Editing a nanobody against a TfoX/Sxy family protein

The target is a TfoX/Sxy family protein from Cyanobacteriota, possibly a single domain of it: MDPEKVRFRDEMVRCLNQVAPVTARGMFGGYGLYCEGVMFALIAYNTLYFKVDDGNRQDYIDAGMGPFVYEGKGKPIQMSYYQLPETVLNEVPLLAEWVEKSHAAGRRAKQGKKGKRQKAKGRKQIQD

The starting nanobody, numbered sequentially rather than by an antibody scheme: EVQLVESGGGLVQPGGSLRLSCAASGVTGSVRLIGWFRQAPGKGREFVATHINLFSPGRTNYADSVKGRFTISRDNAGNSVYLQMNSLRAEDTAVYYCLFIFRSPRGSSRYDYYWGQGTQVTVSS

Co-folded model of the target and the binder:
Amino acid sequence: MDPEKVRFRDEMVRCLNQVAPVTARGMFGGYGLYCEGVMFALIAYNTLYFKVDDGNRQDYIDAGMGPFVYEGKGKPIQMSYYQLPETVLNEVPLLAEWVEKSHAAGRRAKQGKKGKRQKAKGRKQIQD
Amino acid sequence: EVQLVESGGGLVQPGGSLRLSCAASGVTGSVRLIGWFRQAPGKGREFVATHINLFSPGRTNYADSVKGRFTISRDNAGNSVYLQMNSLRAEDTAVYYCLFIFRSPRGSSRYDYYWGQGTQVTVSS
């Protein structure tokens, strides 16, 4: 494992543990970051990205941050993870807030599998 | 309208103990995080210990340098946090600050937060 990647991982985990119990798991080219079994962040190319959905995306856009993009089979694939602003990382009260919002986004994504079953029922009700 | 009252700092010999207290009054939201941070001369503010109410039950976290020596606790009936500091060392000398973070009662995504003014802890023979 690249020593620089390990040092960055350890620093980010140490920083995040100020506000939440965070562990890292290896992923292709980086790490997934978990709190209470929910992946809420990732590290790629020595950069920290947080999970985003409609609930928190505007915060990242306002801060001038963009999504993580990787090449899959010759196509760019945009992930629902946006780069965390350094100003948030360096301010404990903001970090606590943004971690909680990304953890909530991660929880909603896990619940989306149940939404497929409810969407089938909703089509029937809409016809009524 | 929120007021923080810190106490318990002072001068102590190496190996000694101190108990810091910090109480918040005038609070209208629920606690998200209560914690202690410290700043030695010429250094940035450093994490010491937090009690986090992101999940039930709440969780405590400690900086590696204080694990096994310091214990954070809180008063469930009020908005108070404590830091029991045992086996103190010269490198623990710093101004200690409490931090309170509260959720807005309106259900906003914003947090209200307050830092204490600091209390000096000096560990010297």

All structures and outcomes here are computed predictions, and none has been checked by experiment.

1. Problem: Quick check on R110W in the binder's CDR3: predicted gain, loss or wash? Solution: Gain. The arginine only grazes the target's E97, whereas tryptophan lies against E100 and K101 on the same helix. Its broad ring probably suits the hydrocarbon stems of these charged side chains. Elsewhere, binder R32 gains a hydrogen bond to the backbone of target V19, and binder F55 meets target P21. This variant becomes the baseline.

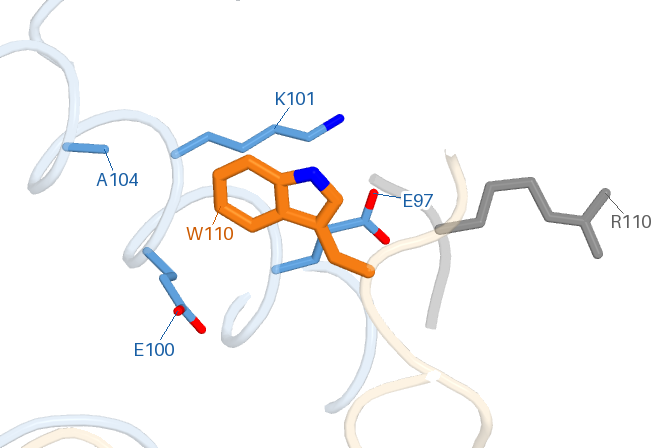
R110W beside target E97, E100, K101 and A104, with the old side chain gray, the new one orange and target residues blue. Only one of the repeated predictions is pictured each time, with dashes for its possible hydrogen bonds; the discussion ignores those that don't recur across predictions.

2. Problem: What is the predicted effect of S104N, in CDR3, on binding? Solution: Positive. Neither serine nor asparagine keeps a steady contact with the target, so the contacts do not explain the gain. An effect on the loop's shape is possible. The edit joins the baseline.

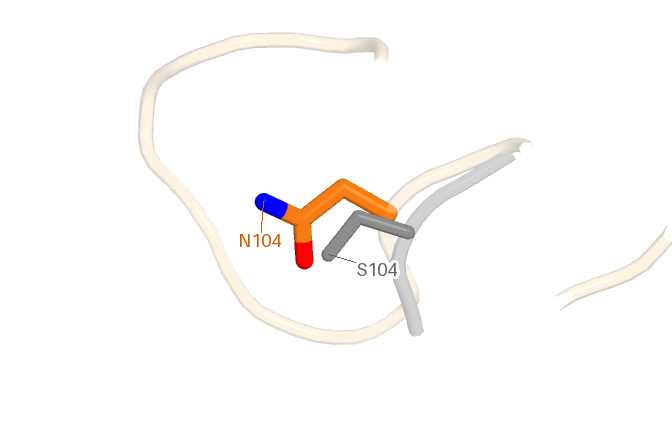
S104N, with no target residue near enough to draw.

3. Problem: Does R32K, in CDR1, leave predicted binding intact? Solution: No, it impairs it. In the baseline, arginine hydrogen-bonds to the backbone of target V19 and forms a salt bridge with target E100. Lysine holds neither, although binder L54 picks up a contact with target A96. Charge alone seems insufficient: arginine's longer, forked side chain may be needed to reach both partners. R32 stays.

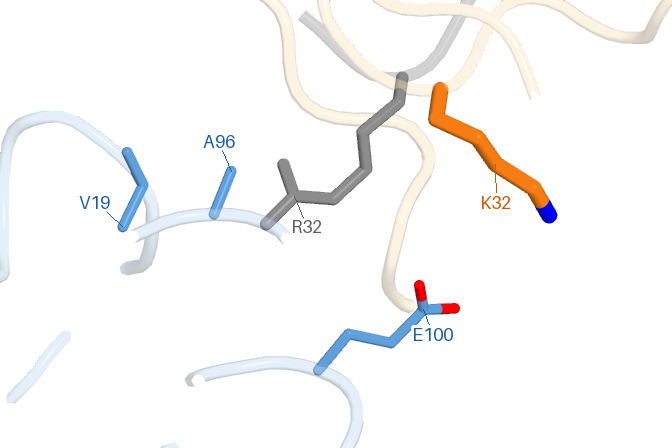
R32K with target V19, A96 and E100.

4. Problem: Would you say P57E, in CDR2, is a gain or a loss for predicted binding? Solution: Seemingly a loss. Neither residue has a lasting target contact, but binder L99 loses its packing against target V92, and binder R103 loses its salt bridge to target E100. Removing a rigid proline or adding a negative charge may shift how the nanobody sits. The baseline keeps P57.

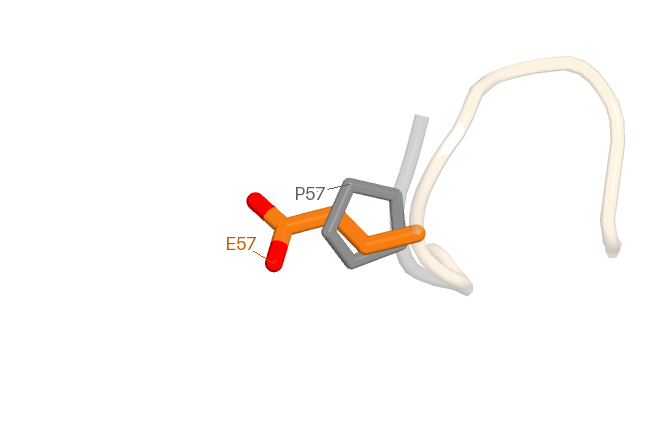
P57E, with the old binder laid onto the new pose and no target residue close enough to show.

5. Problem: Characterise the predicted effect of R32G, in CDR1. Solution: Unfavourable: modelled binding suffers. With no side chain, glycine gives up both the hydrogen bond to target V19 and the salt bridge to target E100. Binder L99 also leaves target V92, and a new contact between binder F55 and target A20 apparently cannot compensate. The edit is dropped.

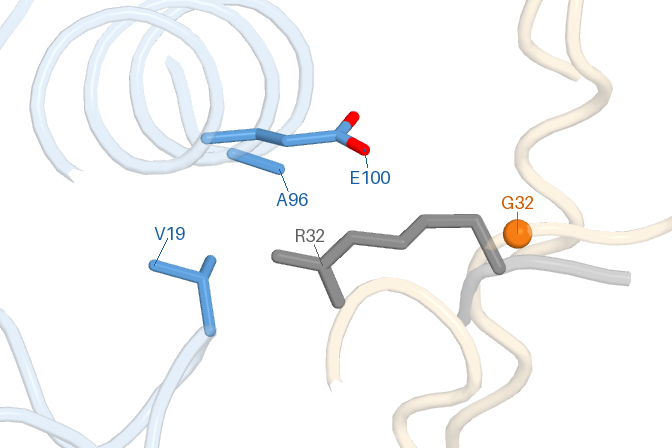
R32G with target V19, A96 and E100.

6. Problem: Is I52F, in CDR2, a predicted gain, loss or wash? Solution: A wash. Isoleucine rests against target Q18, V19 and A20, where a helix runs into a loop. Phenylalanine keeps all three and also reaches P21. The site seems to accept either hydrophobic side chain without rewarding extra bulk. The baseline keeps I52.

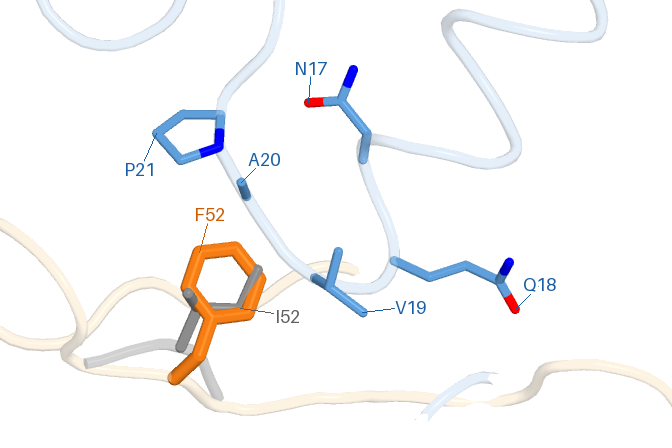
I52F alongside target N17, Q18, V19, A20 and P21.

7. Problem: What does S109Y, in CDR3, do to predicted binding? Solution: Negative. In the baseline, serine just brushes target E97. Tyrosine packs against target K101 and A104 and hydrogen-bonds to target R108. These added contacts do not account for the loss, though the larger ring might disturb the loop around binder W110. S109 stays.

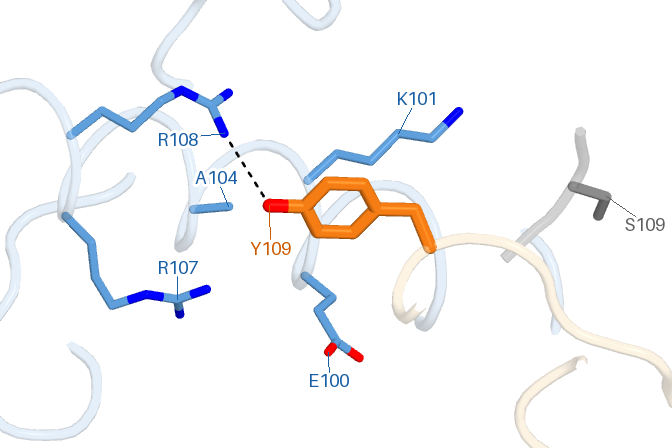
S109Y near target E100, K101, A104, R107 and R108, with the old binder laid onto the new pose.

8. Problem: Does predicted binding survive T50H, in CDR2? Solution: No, it is severely impaired. Threonine hydrogen-bonds to the backbone of target Q18. With histidine, the nanobody has no reliable modelled position on the target, so no new contacts can be described. A small hydroxyl side chain probably fits close to that backbone where a ring cannot. T50 is retained.

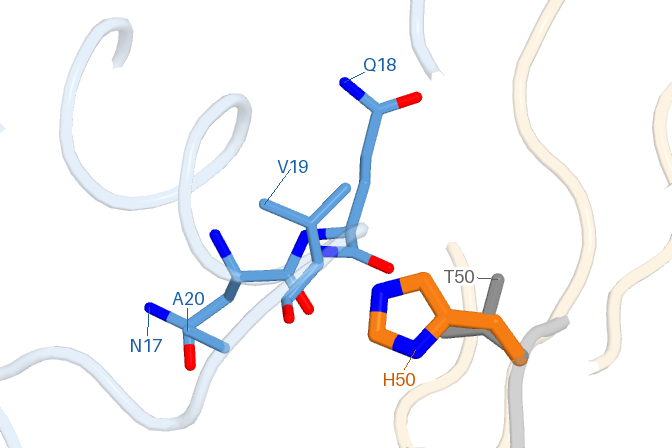
T50H near target N17, Q18, V19 and A20, with the variant laid onto the earlier design's pose.

9. Problem: In your view, is R103K, in CDR3, a gain or a loss for predicted binding? Solution: Apparently a loss. Lysine preserves arginine's salt bridge to target E100, yet binder R32 loses its hydrogen bond to target V19, and binder L99 its contact with target V92. Forming the bridge with a differently shaped side chain may displace other parts of the interface. R103 stays.

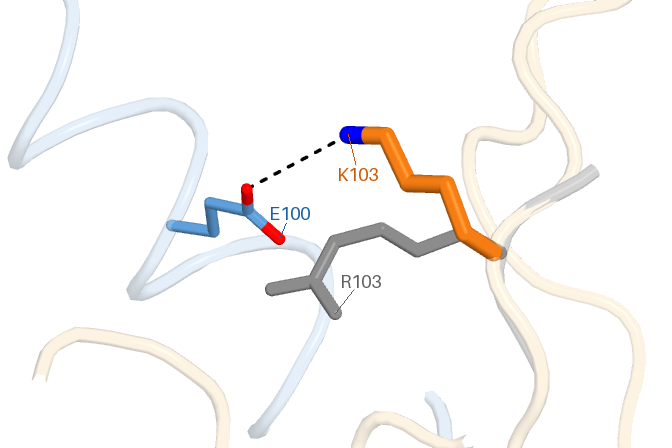
R103K with target E100.

10. Problem: How would you characterise Y111L, in CDR3? Solution: Favourable: predicted binding improves. Tyrosine lies against target A96, E97 and E100 and hydrogen-bonds to E100. Leucine keeps only the packing against A96 and E97. The lost bond is apparently dispensable, perhaps because binder R32 and R103 already engage E100, and a compact hydrophobic side chain may fit the helix better. The edit enters the baseline.

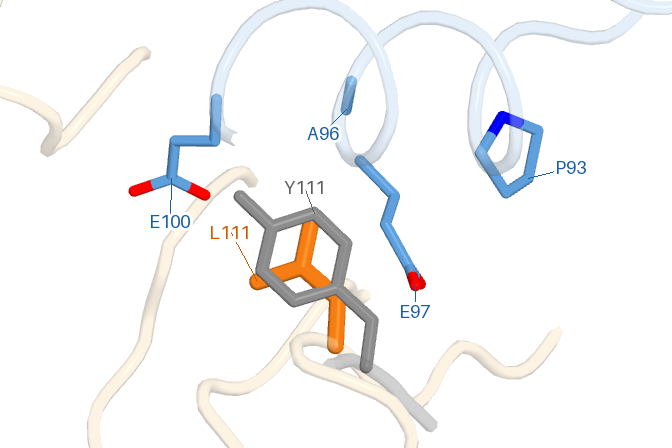
Y111L with target P93, A96, E97 and E100.

11. Problem: Quick check on W110R, restoring the original CDR3 residue: predicted gain, loss or wash? Solution: Loss. Tryptophan now covers target E97, E100, K101 and A104, and its backbone hydrogen-bonds to E97. Arginine retains only packing against E97. Despite the nearby glutamates, this position seems to favour a broad ring over a positive charge. W110 stays.

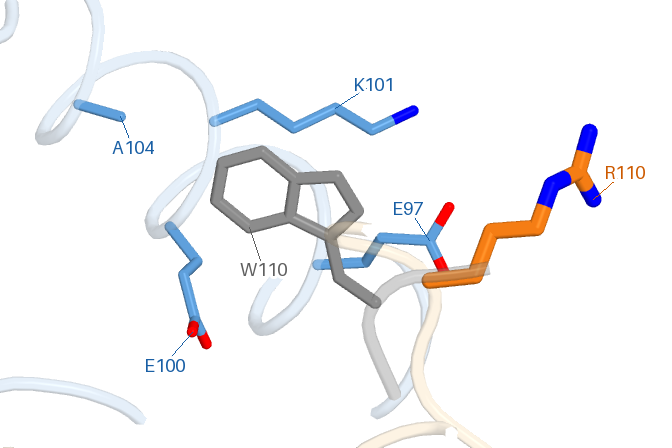
W110R with target E97, E100, K101 and A104.

12. Problem: What is the expected effect of F55I, in CDR2, on binding? Solution: Neutral. Phenylalanine sits against target C35, E36 and H103. Isoleucine trades C35 for target R107 and makes a backbone hydrogen bond to E36, while binder S56 bonds to E36 through both backbone and side chain. The new polar contacts may roughly offset the missing ring. The baseline keeps F55.

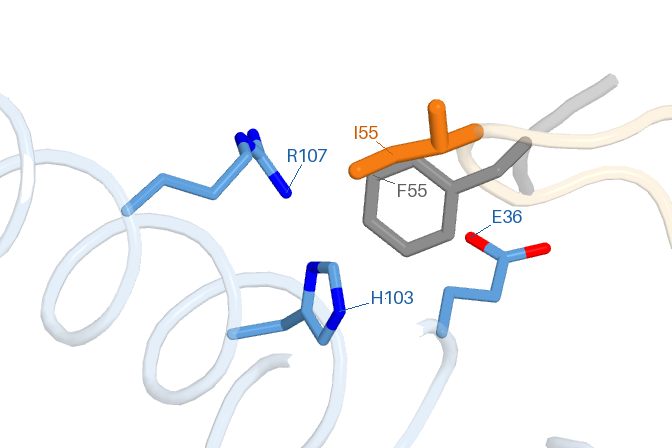
F55I with target E36, H103 and R107, the old binder laid onto the new pose.

13. Problem: Does R32F, in CDR1, leave predicted binding intact? Solution: No, it impairs it badly. Phenylalanine touches target A96 but cannot replace arginine's bonds to target V19 and E100. Binder W110 also loses its backbone bond to target E97 and its packing against E100 and A104. Lysine and glycine lose the same arginine bonds at less cost, so the ring probably does further harm by unseating CDR3. R32 remains.

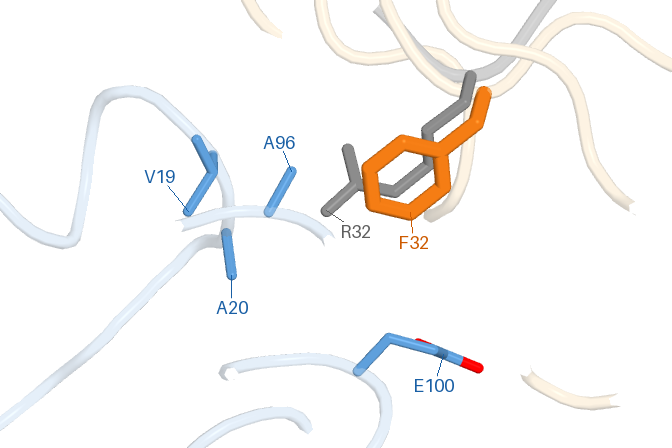
R32F with target V19, A20, A96 and E100.

14. Problem: Would you call R103L, in CDR3, a gain or a loss for predicted binding? Solution: Seemingly a large loss. Uncharged leucine cannot form the salt bridge and hardly reaches target E100. Binder W110 also loses both its backbone bond and its packing with target E97. Taken with the smaller loss for lysine, this suggests that the charge matters and that arginine presents it best. The baseline is unchanged.

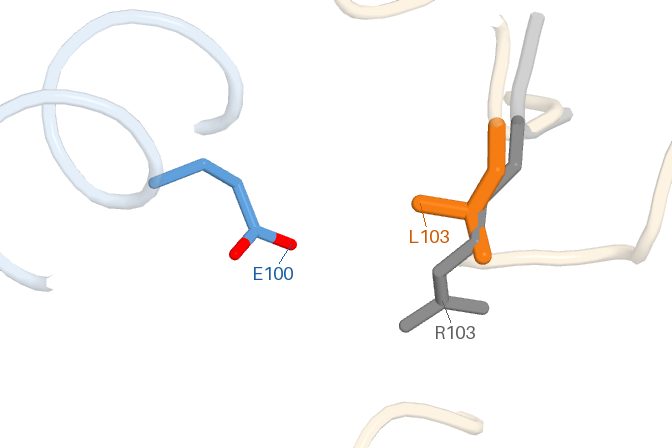
R103L with target E100.

15. Problem: Characterise the predicted effect of Y113G, in CDR3. Solution: Favourable: modelled binding improves. Tyrosine rests against target P93, which glycine scarcely touches, and binder L99 and W115 lose their contacts with P93 too. Lost contacts do not explain a gain, though glycine might relieve crowding or let the loop settle differently. The edit is carried forward.

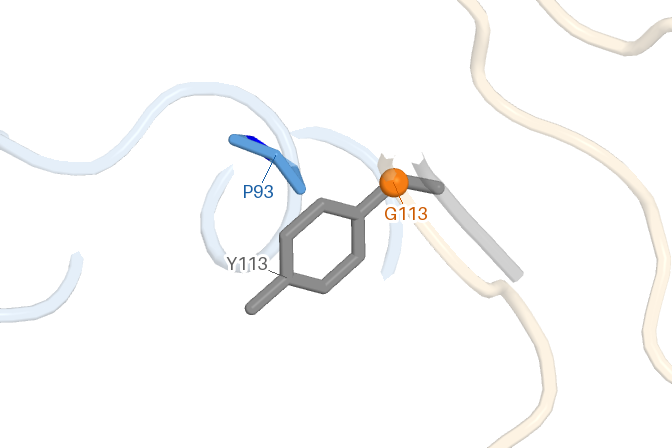
Y113G with target P93.

The best design overall carries S104N, R110W, Y111L and Y113G. It has a confidently modelled interface and is predicted to bind far better than the starting nanobody: EVQLVESGGGLVQPGGSLRLSCAASGVTGSVRLIGWFRQAPGKGREFVATHINLFSPGRTNYADSVKGRFTISRDNAGNSVYLQMNSLRAEDTAVYYCLFIFRNPRGSSWLDGYWGQGTQVTVSS

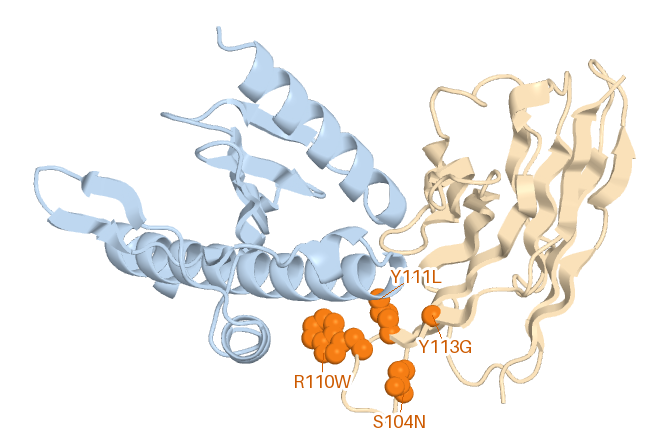
The whole final complex, with the target pale blue, the binder pale orange and side chains that differ from the start as orange spheres.

What does this target want from a binder? The predictions favour arginines at binder positions 32 and 103, both paired with target E100, with R32 also bonding to the backbone of target V19. Along the target helix from A96 to A104, they favour a broad aromatic side chain at binder position 110 and a compact hydrophobic one at 111. Against the backbone of target Q18, they favour the small, hydrogen-bonding threonine at binder position 50.

Hydrophobic side chains surround these anchors. Binder positions 52 and 55 each accept isoleucine or phenylalanine. Binder L33, F37, F47, L54, L99 and I101 pack against target V19, V92, Q18, E100, V92 and P93 respectively, though no variant tests them. For reasons the contacts leave unclear, the predictions also prefer N104, G113 and P57 in the binder.

They argue against replacing either anchoring arginine, even with lysine and especially with a hydrophobic residue, and against histidine at binder position 50 or tyrosine at 109. Extra contacts alone are a poor guide here, since some variants add them with no predicted benefit while others shed them and improve.